Interviewer: How does a small protein grip a site that combines an exposed strand edge, scattered charges and a greasy patch beside two helices?

Designer: The target, a bacterial 3-demethylubiquinone-9 3-methyltransferase, calls for both backbone hydrogen bonds and side-chain packing. Our 76-residue minibinder starts with its first strand paired to that edge and its helix against the patch. Every structure and binding effect here is computed, not measured.

Interviewer: The target sequence is: MLVVQFTLAGQEYMALNGGRRFEYTHAISFKIDCADQAEVDRLWDALSSDGGSVERCGWLRDRYGVYWQIVPTVLPELLGGPDRAGAERAMQAMLQMAKLDIAGLRKAYEGKSAA

The starting binder, our first template, is: SPDEAFRVLVSIMDLDEETGDLEVTFLYRNRDGEHRRAVVRITPDNRARVVEADEELTDRDRRDLFIYAPMNRAQV

Modelled complex:
Amino acid sequence: MLVVQFTLAGQEYMALNGGRRFEYTHAISFKIDCADQAEVDRLWDALSSDGGSVERCGWLRDRYGVYWQIVPTVLPELLGGPDRAGAERAMQAMLQMAKLDIAGLRKAYEGKSAA
Amino acid sequence: SPDEAFRVLVSIMDLDEETGDLEVTFLYRNRDGEHRRAVVRITPDNRARVVEADEELTDRDRRDLFIYAPMNRAQV
Repeated sequence: MLVVQFTLAGQEYMALNGGRRFEYTHAISFKIDCADQAEVDRLWDALSSDGGSVERCGWLRDRYGVYWQIVPTVLPELLGGPDRAGAERAMQAMLQMAKLDIAGLRKAYEGKSAA
Repeated sequence: SPDEAFRVLVSIMDLDEETGDLEVTFLYRNRDGEHRRAVVRITPDNRARVVEADEELTDRDRRDLFIYAPMNRAQV
């Protein structure tokens, strides 16, 4: 059995390899809070590489079959923001994304004037 | 600071196939830096309520949990 300790976004984790293969589902996932787009991009790429796969709405599956949600810290600020129509637009934009794009979320929240 | 941030760390989902409701157990770190657990039930139209919690939740804490409802429902 192999034990690996690591830190993600200030949280310590321990991974155990007991020599058995388990299949994971979306039923359990880990969230990583990212302060900016560079951090989103880095973790998205790192966790989805080498046999992982990307999904929608900030979700990805890593090469071990573990599900992650890579979430910019601005997301709760936008979805909980005072402009409720803006929050709804940001939520709809998020639902159409794979990797979450902070600029796209802000642009959706702020809206465009009808021209 | 970490003691001012409410942070969801893990979600564990269970779909009630009869109703379509999604029951999500959130493992989170509260604003005091303590690890806590809450269970939120989310309807198919993304309406959320807390059904169980390790601590009394403020309105802000509930909002911090409920904003993840559409992300979790997107996988159903």

Round one makes the binder substitutions R7M, M13I, M71L and N72M. How would you describe their impact on binding?

Designer: Beforehand, Arg7 salt-bridges target Asp33, Met13 lies against target His26, Met71 nestles among target Cys57, Val71 and Met94, and Asn72 grazes target Trp59. The predicted impact is negative. No reliable bound structure emerges, so no single substitution can be blamed.

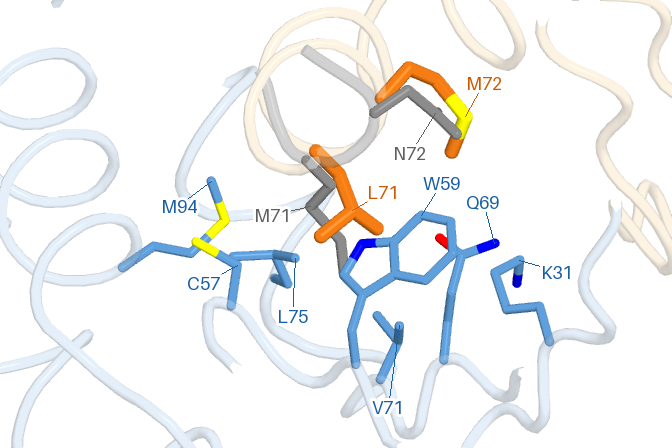
M71L and N72M near target Cys57, Trp59 and Met94, with old side chains gray, new ones orange and target residues blue. The close-ups each come from a single predicted structure, whose polar contacts are dashed; the text goes by what most predictions agree on, which may be fewer bonds.

Interviewer: Is binding better after S11A, M13Q, F26Y and Y68H, or not?

Designer: Ser11 hydrogen-bonds to target Ser29 and Gln69, Met13 meets target His26, Tyr68 leans on target Lys31, and Phe26 has no lasting contact. Predicted binding is worse. The placement becomes uncertain, though losing the serine hydroxyl could contribute.

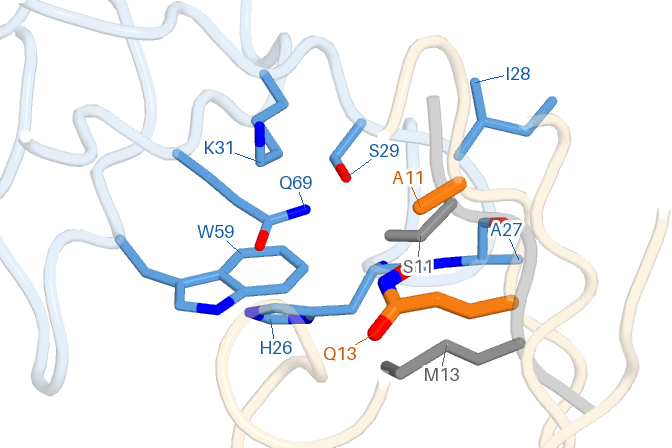
M13Q and S11A near target His26, Ser29 and Gln69.

Interviewer: How does a variant with V10E, P70V and N72Q fare against the template?

Designer: Val10 touches target Ile28 and Phe30, Pro70 touches target Met91, and Asn72 only skims the surface. It fares far better in the prediction and becomes the template. Glu10 retains target Phe30, Val70 brushes target Met91, and Gln72 rests on target Trp59 and hydrogen-bonds to target Gln69. Those bonds may help, as might removing a proline from the helix.

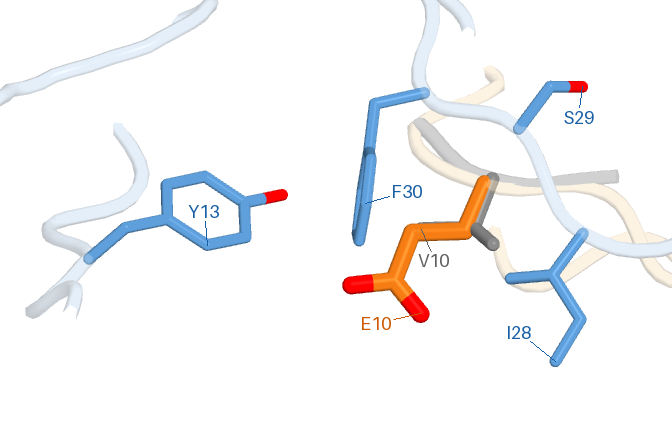
V10E beside target Ile28 and Phe30.

Interviewer: Are L9K, R60D and Q75E expected to enhance or reduce affinity?

Designer: Leu9 touches target Gln11 and pairs with target Lys31, Arg60 grazes target Glu77, and Gln75 hydrogen-bonds to target His26 and Arg56. They are expected to reduce it sharply. Lys9 gains a salt bridge to target Asp33 but sits near target Lys31, while Glu75 approaches target Glu55. Repulsion between like charges plausibly outweighs the gain.

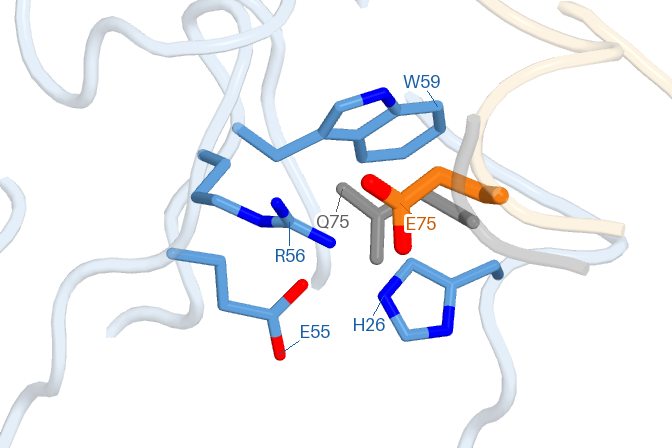
Q75E near target His26, Glu55 and Trp59.

Interviewer: Which direction does affinity move with M13E, D64P, Y68L and Q72H?

Designer: Met13 and Gln72 both lie on target Trp59, Asp64 on target Pro76, and Tyr68 on target Lys31. Predicted affinity moves steeply downward, with no dependable arrangement to inspect. A proline might disrupt the helix, but that is conjecture.

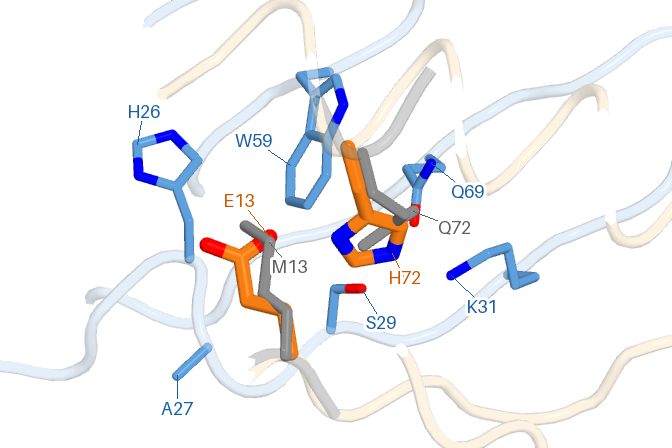
Q72H and M13E near target His26, Trp59 and Gln69.

Interviewer: What is the impact of L9Q, M13Q and R63D?

Designer: Leu9 and Met13 pair with the target strand, and Arg63 rests against target Gly80. The predicted impact is negligible, so the template stays. Both glutamines keep the pairing, and Gln13 trades packing on target Trp59 for a hydrogen bond to target His26. Asp63 loses contact. Backbone bonds probably explain the tolerance, since they need no particular side chain.

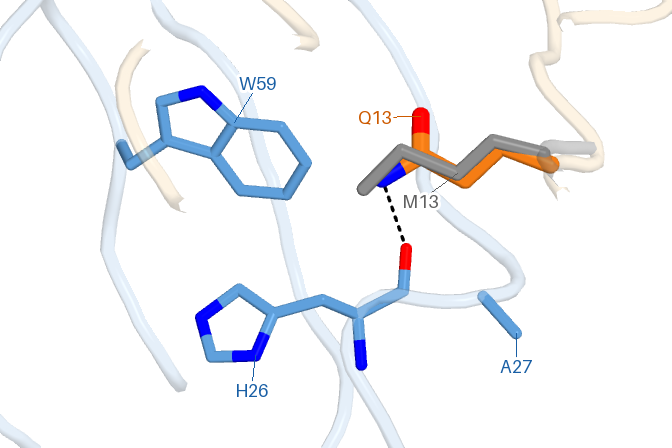
M13Q beside target His26, Ala27 and Trp59.

Interviewer: Is binding better after D3E, E10V and Q72N?

Designer: Asp3 has no steady partner, Glu10 touches target Phe30, and Gln72 engages target Trp59 and Gln69. Predicted binding is better, yes, and all three carry forward. Val10 regains target Ile28, while Asn72 gives up the hydrogen bond. With two earlier substitutions reversed, only P70V and D3E distinguish this design from the start. That suggests P70V drove the earlier gain, though it is never tested alone.

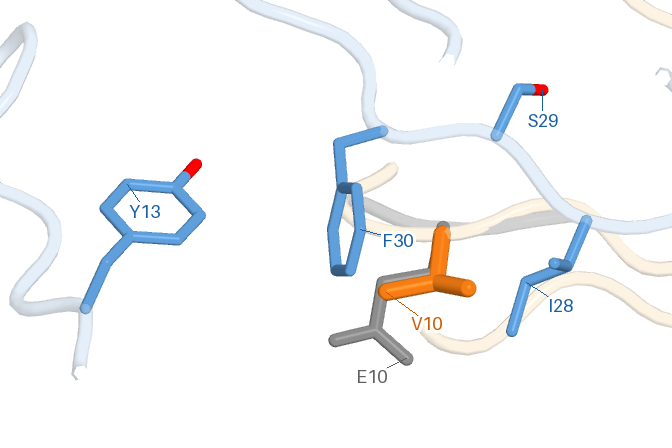
E10V beside target Ile28 and Phe30.

Interviewer: How do V10I, V70R and Q75M fare?

Designer: Val10 touches target Ile28 and Phe30, Val70 meets target Met91, and Gln75 hydrogen-bonds to target His26 and Arg56. They fare about equally in the model and are not kept. Arg70 salt-bridges target Glu88 and Met75 spreads across target His26, Glu55, Arg56 and Trp59, but Ile10 loses target Ile28. Gains and losses may cancel.

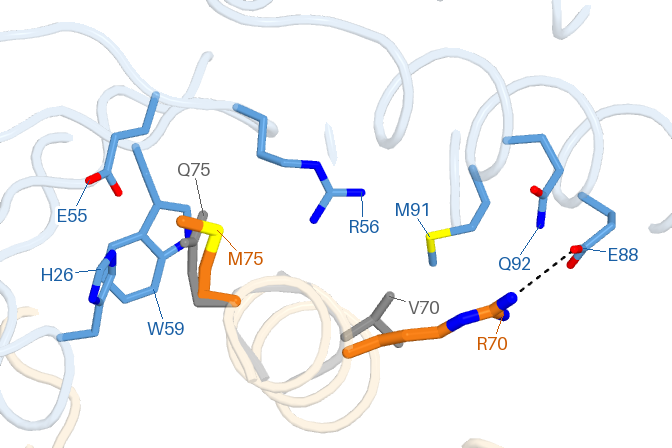
Q75M and V70R near target Trp59, Glu88 and Met91.

Interviewer: Are D14A, D32R, T58S and Q75M expected to be enhancing or reducing?

Designer: Of the old residues, only Gln75 steadily contacts the target, at His26, Arg56 and Trp59. They are expected to be enhancing, and all four join the template. Met75 again lies across target His26, Glu55, Arg56 and Trp59, and flexible sulfur-containing chains suit aromatic faces. Still, its previous appearance brought no net gain, so the other three may matter through folding or overall charge.

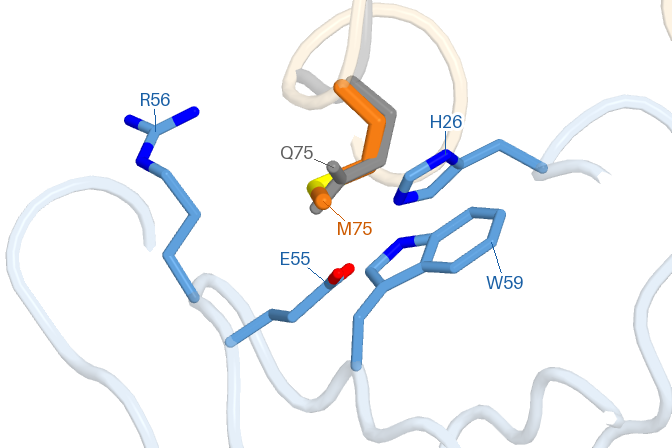
Q75M against target His26, Glu55, Arg56 and Trp59.

Interviewer: Where does affinity go with L9F, R29M and I67Q?

Designer: Leu9 pairs with target Lys31, Arg29 has no stable contact, and Ile67 covers target Leu75, Pro76 and Leu79. Predicted affinity goes far downward. Phe9 and Met29 reach target Gln11, but Gln67 loses target Leu75, and binder Arg7 loses its salt bridge. A polar amide probably suits that oily patch poorly.

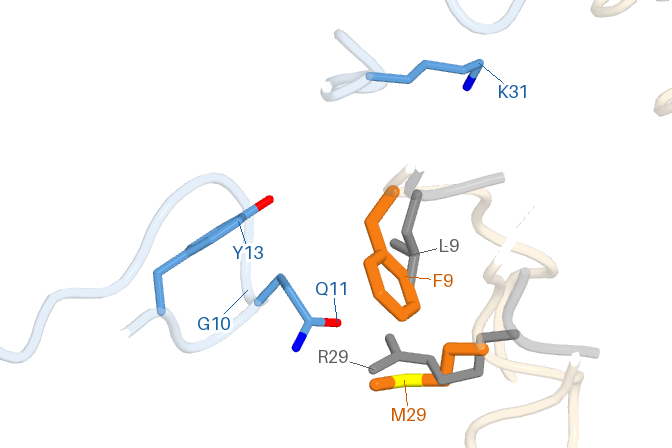
L9F and R29M near target Gln11 and Lys31.

Interviewer: How would you describe the impact of R7L, R63T and Y68W?

Designer: Arg7 salt-bridges target Asp33, Arg63 touches target Gly80, and Tyr68 leans on target Lys31. It is most likely strongly negative, by prediction. Trp68 additionally reaches target Gln69 and Val71, while Thr63 retreats. Leu7 still touches the aspartate but cannot balance its charge, a plausible cost.

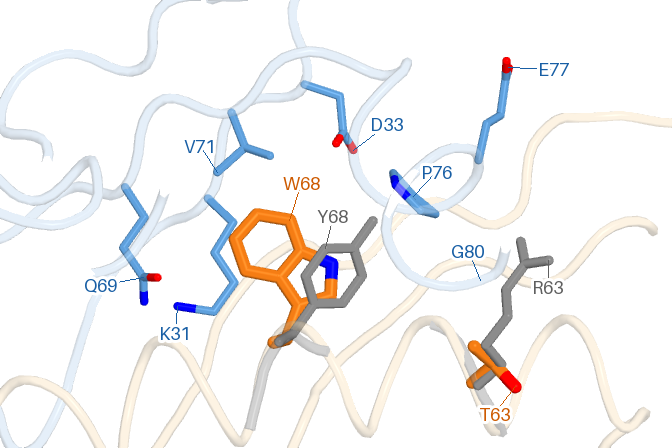
Y68W and R63T near target Lys31, Val71 and Gly80.

Interviewer: Is binding better after V8S, L9Y, R29V and M71Y?

Designer: Val8 and Leu9 hold target Lys31, Arg29 is unengaged, and Met71 fits among target Cys57, Val71 and Met94. No, predicted binding is much worse. Ser8 hydrogen-bonds to the lysine and Tyr71 touches more residues, yet binder Arg7, Met13 and Val70 all lose contacts. The rigid ring may push the partners out of alignment.

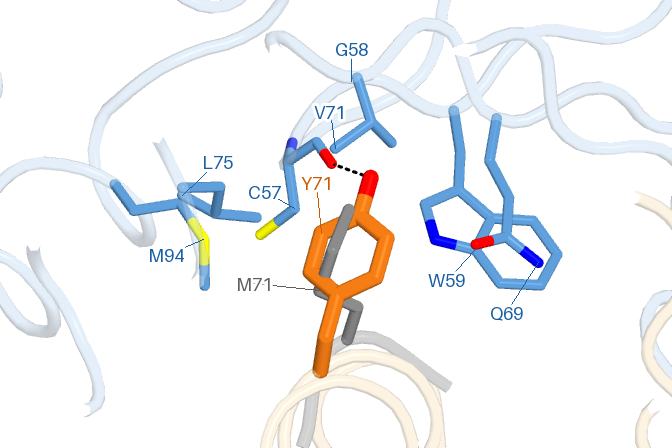
M71Y among target Cys57, Trp59, Val71 and Met94.

Interviewer: How does the variant with V8I, S11V and R63K fare?

Designer: Val8 bonds through its backbone to target Lys31, Ser11 hydrogen-bonds to target Ser29 and Gln69, and Arg63 meets target Gly80. It fares far worse in the model. Lys63 bonds to the glycine's backbone, but Ile8 loses its backbone bond, Val11 lacks a hydroxyl, and binder Arg7 disengages. The strand's polar network seems to matter.

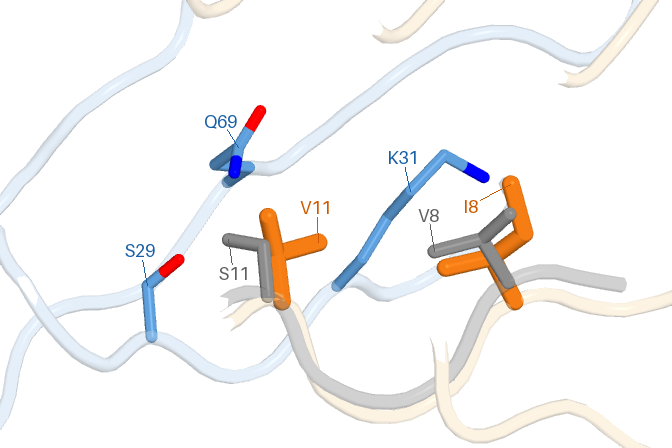
S11V and V8I near target Ser29, Lys31 and Gln69.

Interviewer: Should L9Q, V10T and D64S enhance or reduce affinity?

Designer: Leu9 pairs with target Lys31, Val10 touches target Phe30, and Asp64 touches target Pro76. They are expected to do neither, and the template stands. Gln9 keeps the pairing, Ser64 grazes the proline, and Thr10 keeps its contact, probably because threonine is shaped like valine.

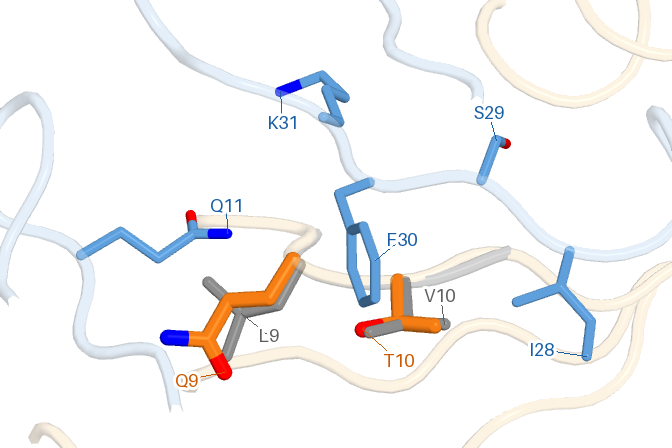
L9Q and V10T near target Phe30 and Lys31.

Interviewer: Which way does affinity move with R29S, R63E, I67F and M75F?

Designer: Arg29 is unengaged, Arg63 meets target Gly80, Ile67 covers target Leu75, Pro76 and Leu79, and Met75 lies on target His26 and Trp59. Predicted affinity drops steeply. Glu63 salt-bridges target Arg84 and Phe75 keeps the methionine's partners, but Phe67 loses target Leu75 and Pro76. The rings may be too bulky to let the helix settle.

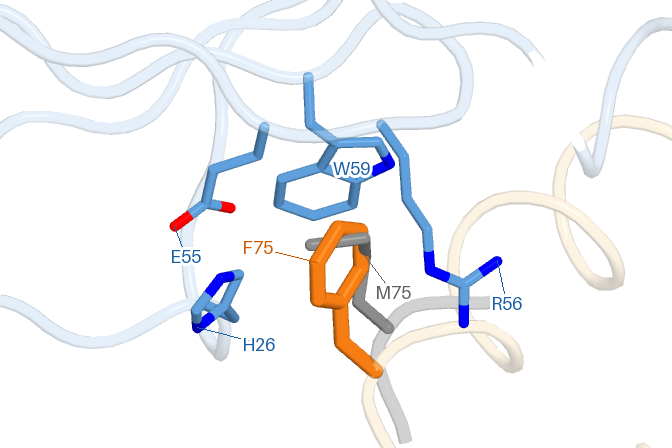
M75F beside target His26, Arg56 and Trp59.

Interviewer: What is the impact of M13Y, I67L, V70F and N72D?

Designer: Met13 rests on target Trp59, Ile67 reaches target Leu79, Val70 meets target Met91, and Asn72 skims target Gln69. The predicted impact is strongly negative. Phe70 adds packing and Asp72 salt-bridges target Lys31, but Tyr13 loses the tryptophan, Leu67 loses the leucine, and binder Arg7 loses its salt bridge. The new contacts apparently cannot replace the old.

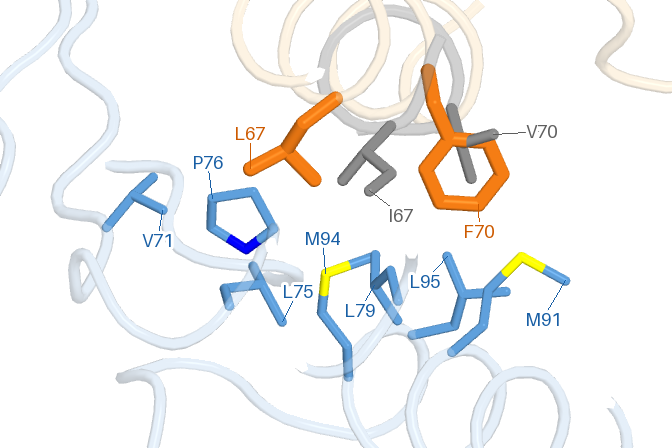
I67L and V70F near target Leu75, Leu79 and Met91.

Interviewer: Is binding better after S1D, R7Q and M13Q?

Designer: Ser1 has no lasting contact, Arg7 salt-bridges target Asp33, and Met13 lies on target His26, Ala27 and Trp59. No, it is predicted to be worse. Gln13 bonds to the histidine's backbone, as it did in a neutral round. Suspicion therefore falls on Gln7, which is uncharged and only brushes the aspartate.

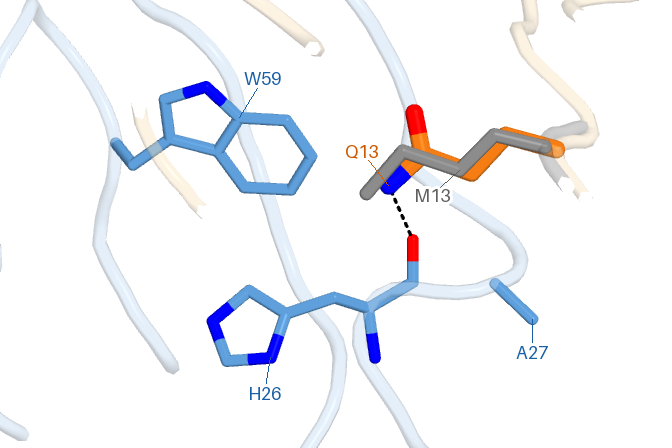
M13Q near target His26, Ala27 and Trp59.

Interviewer: How do L9D, M71F and A74F fare?

Designer: Leu9 pairs with target Lys31, while Met71 and Ala74 both touch target Cys57. They fare far worse in the prediction. Asp9 keeps the pairing, but both rings abandon the cysteine for the area around target Met94. Phe71 loses its backbone bond to target Trp59, and the binder's Arg7 salt bridge goes too. Extra bulk probably displaces the helix.

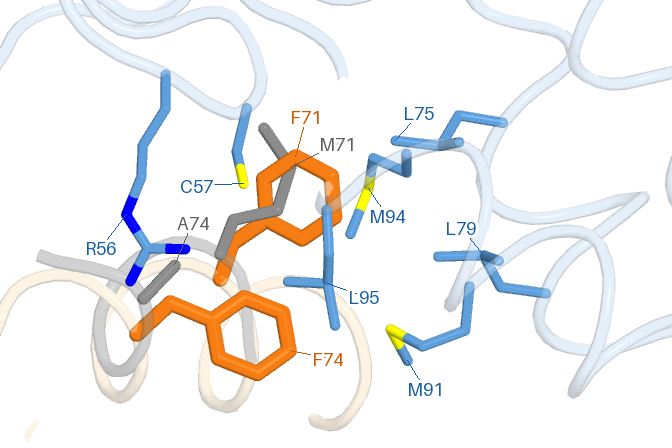
M71F and A74F near target Cys57, Met94 and Leu95.

Interviewer: Are I67M, M71F, A74E and M75I expected to enhance or reduce affinity?

Designer: Ile67 covers target Leu75, Met71 and Ala74 touch target Cys57, and Met75 spans target His26, Glu55, Arg56 and Trp59. They are expected to reduce it greatly. Met67 loses the leucine, Phe71 and Glu74 leave the cysteine, and Ile75 keeps only the aromatic partners. Again, this surface seems sensitive to side-chain shape.

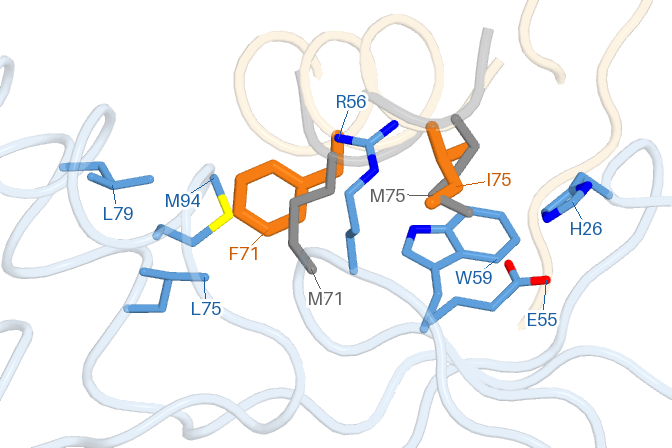
M71F and M75I near target His26, Trp59 and Met94.

Interviewer: Which design comes out best overall?

Designer: The template from round nine, carrying D3E, D14A, D32R, T58S, P70V and Q75M. It is predicted to bind far better than the start, with a confidently modelled interface. Its sequence is: SPEEAFRVLVSIMALDEETGDLEVTFLYRNRRGEHRRAVVRITPDNRARVVEADEELSDRDRRDLFIYAVMNRAMV

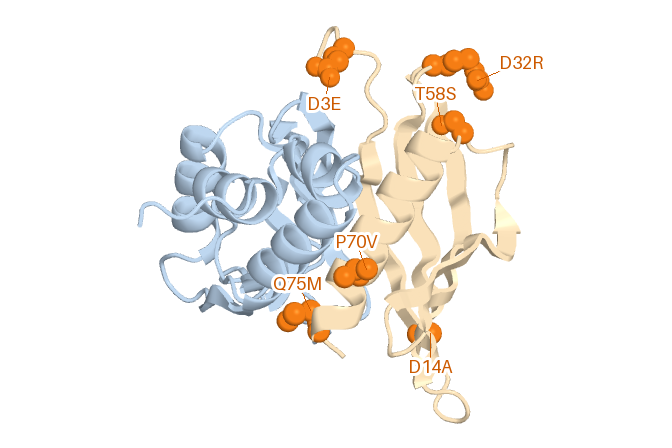
The final complex, with the target pale blue, the binder pale orange and side chains that differ from the start as orange spheres.

Interviewer: What does this target want from a binder?

Designer: The predictions favor a strand paired with target Ala27, Ser29 and Lys31. On it, they favor Arg7 opposite target Asp33, compact Val8, and Ser11 for its hydroxyl. Binder positions 9, 10 and 13 tolerate some polar, uncharged replacements.

On the helix, they favor Ile67 over target Leu75, Pro76 and Leu79, valine rather than proline at 70, flexible Met71 between target Cys57 and Met94, small Ala74, and Met75 across target His26 and Trp59.

They disfavor like charges near target Lys31 or Glu55, aromatic rings at binder positions 67, 71 and 74, and anything that breaks the Arg7 salt bridge. Because substitutions come in groups, each preference remains an inference.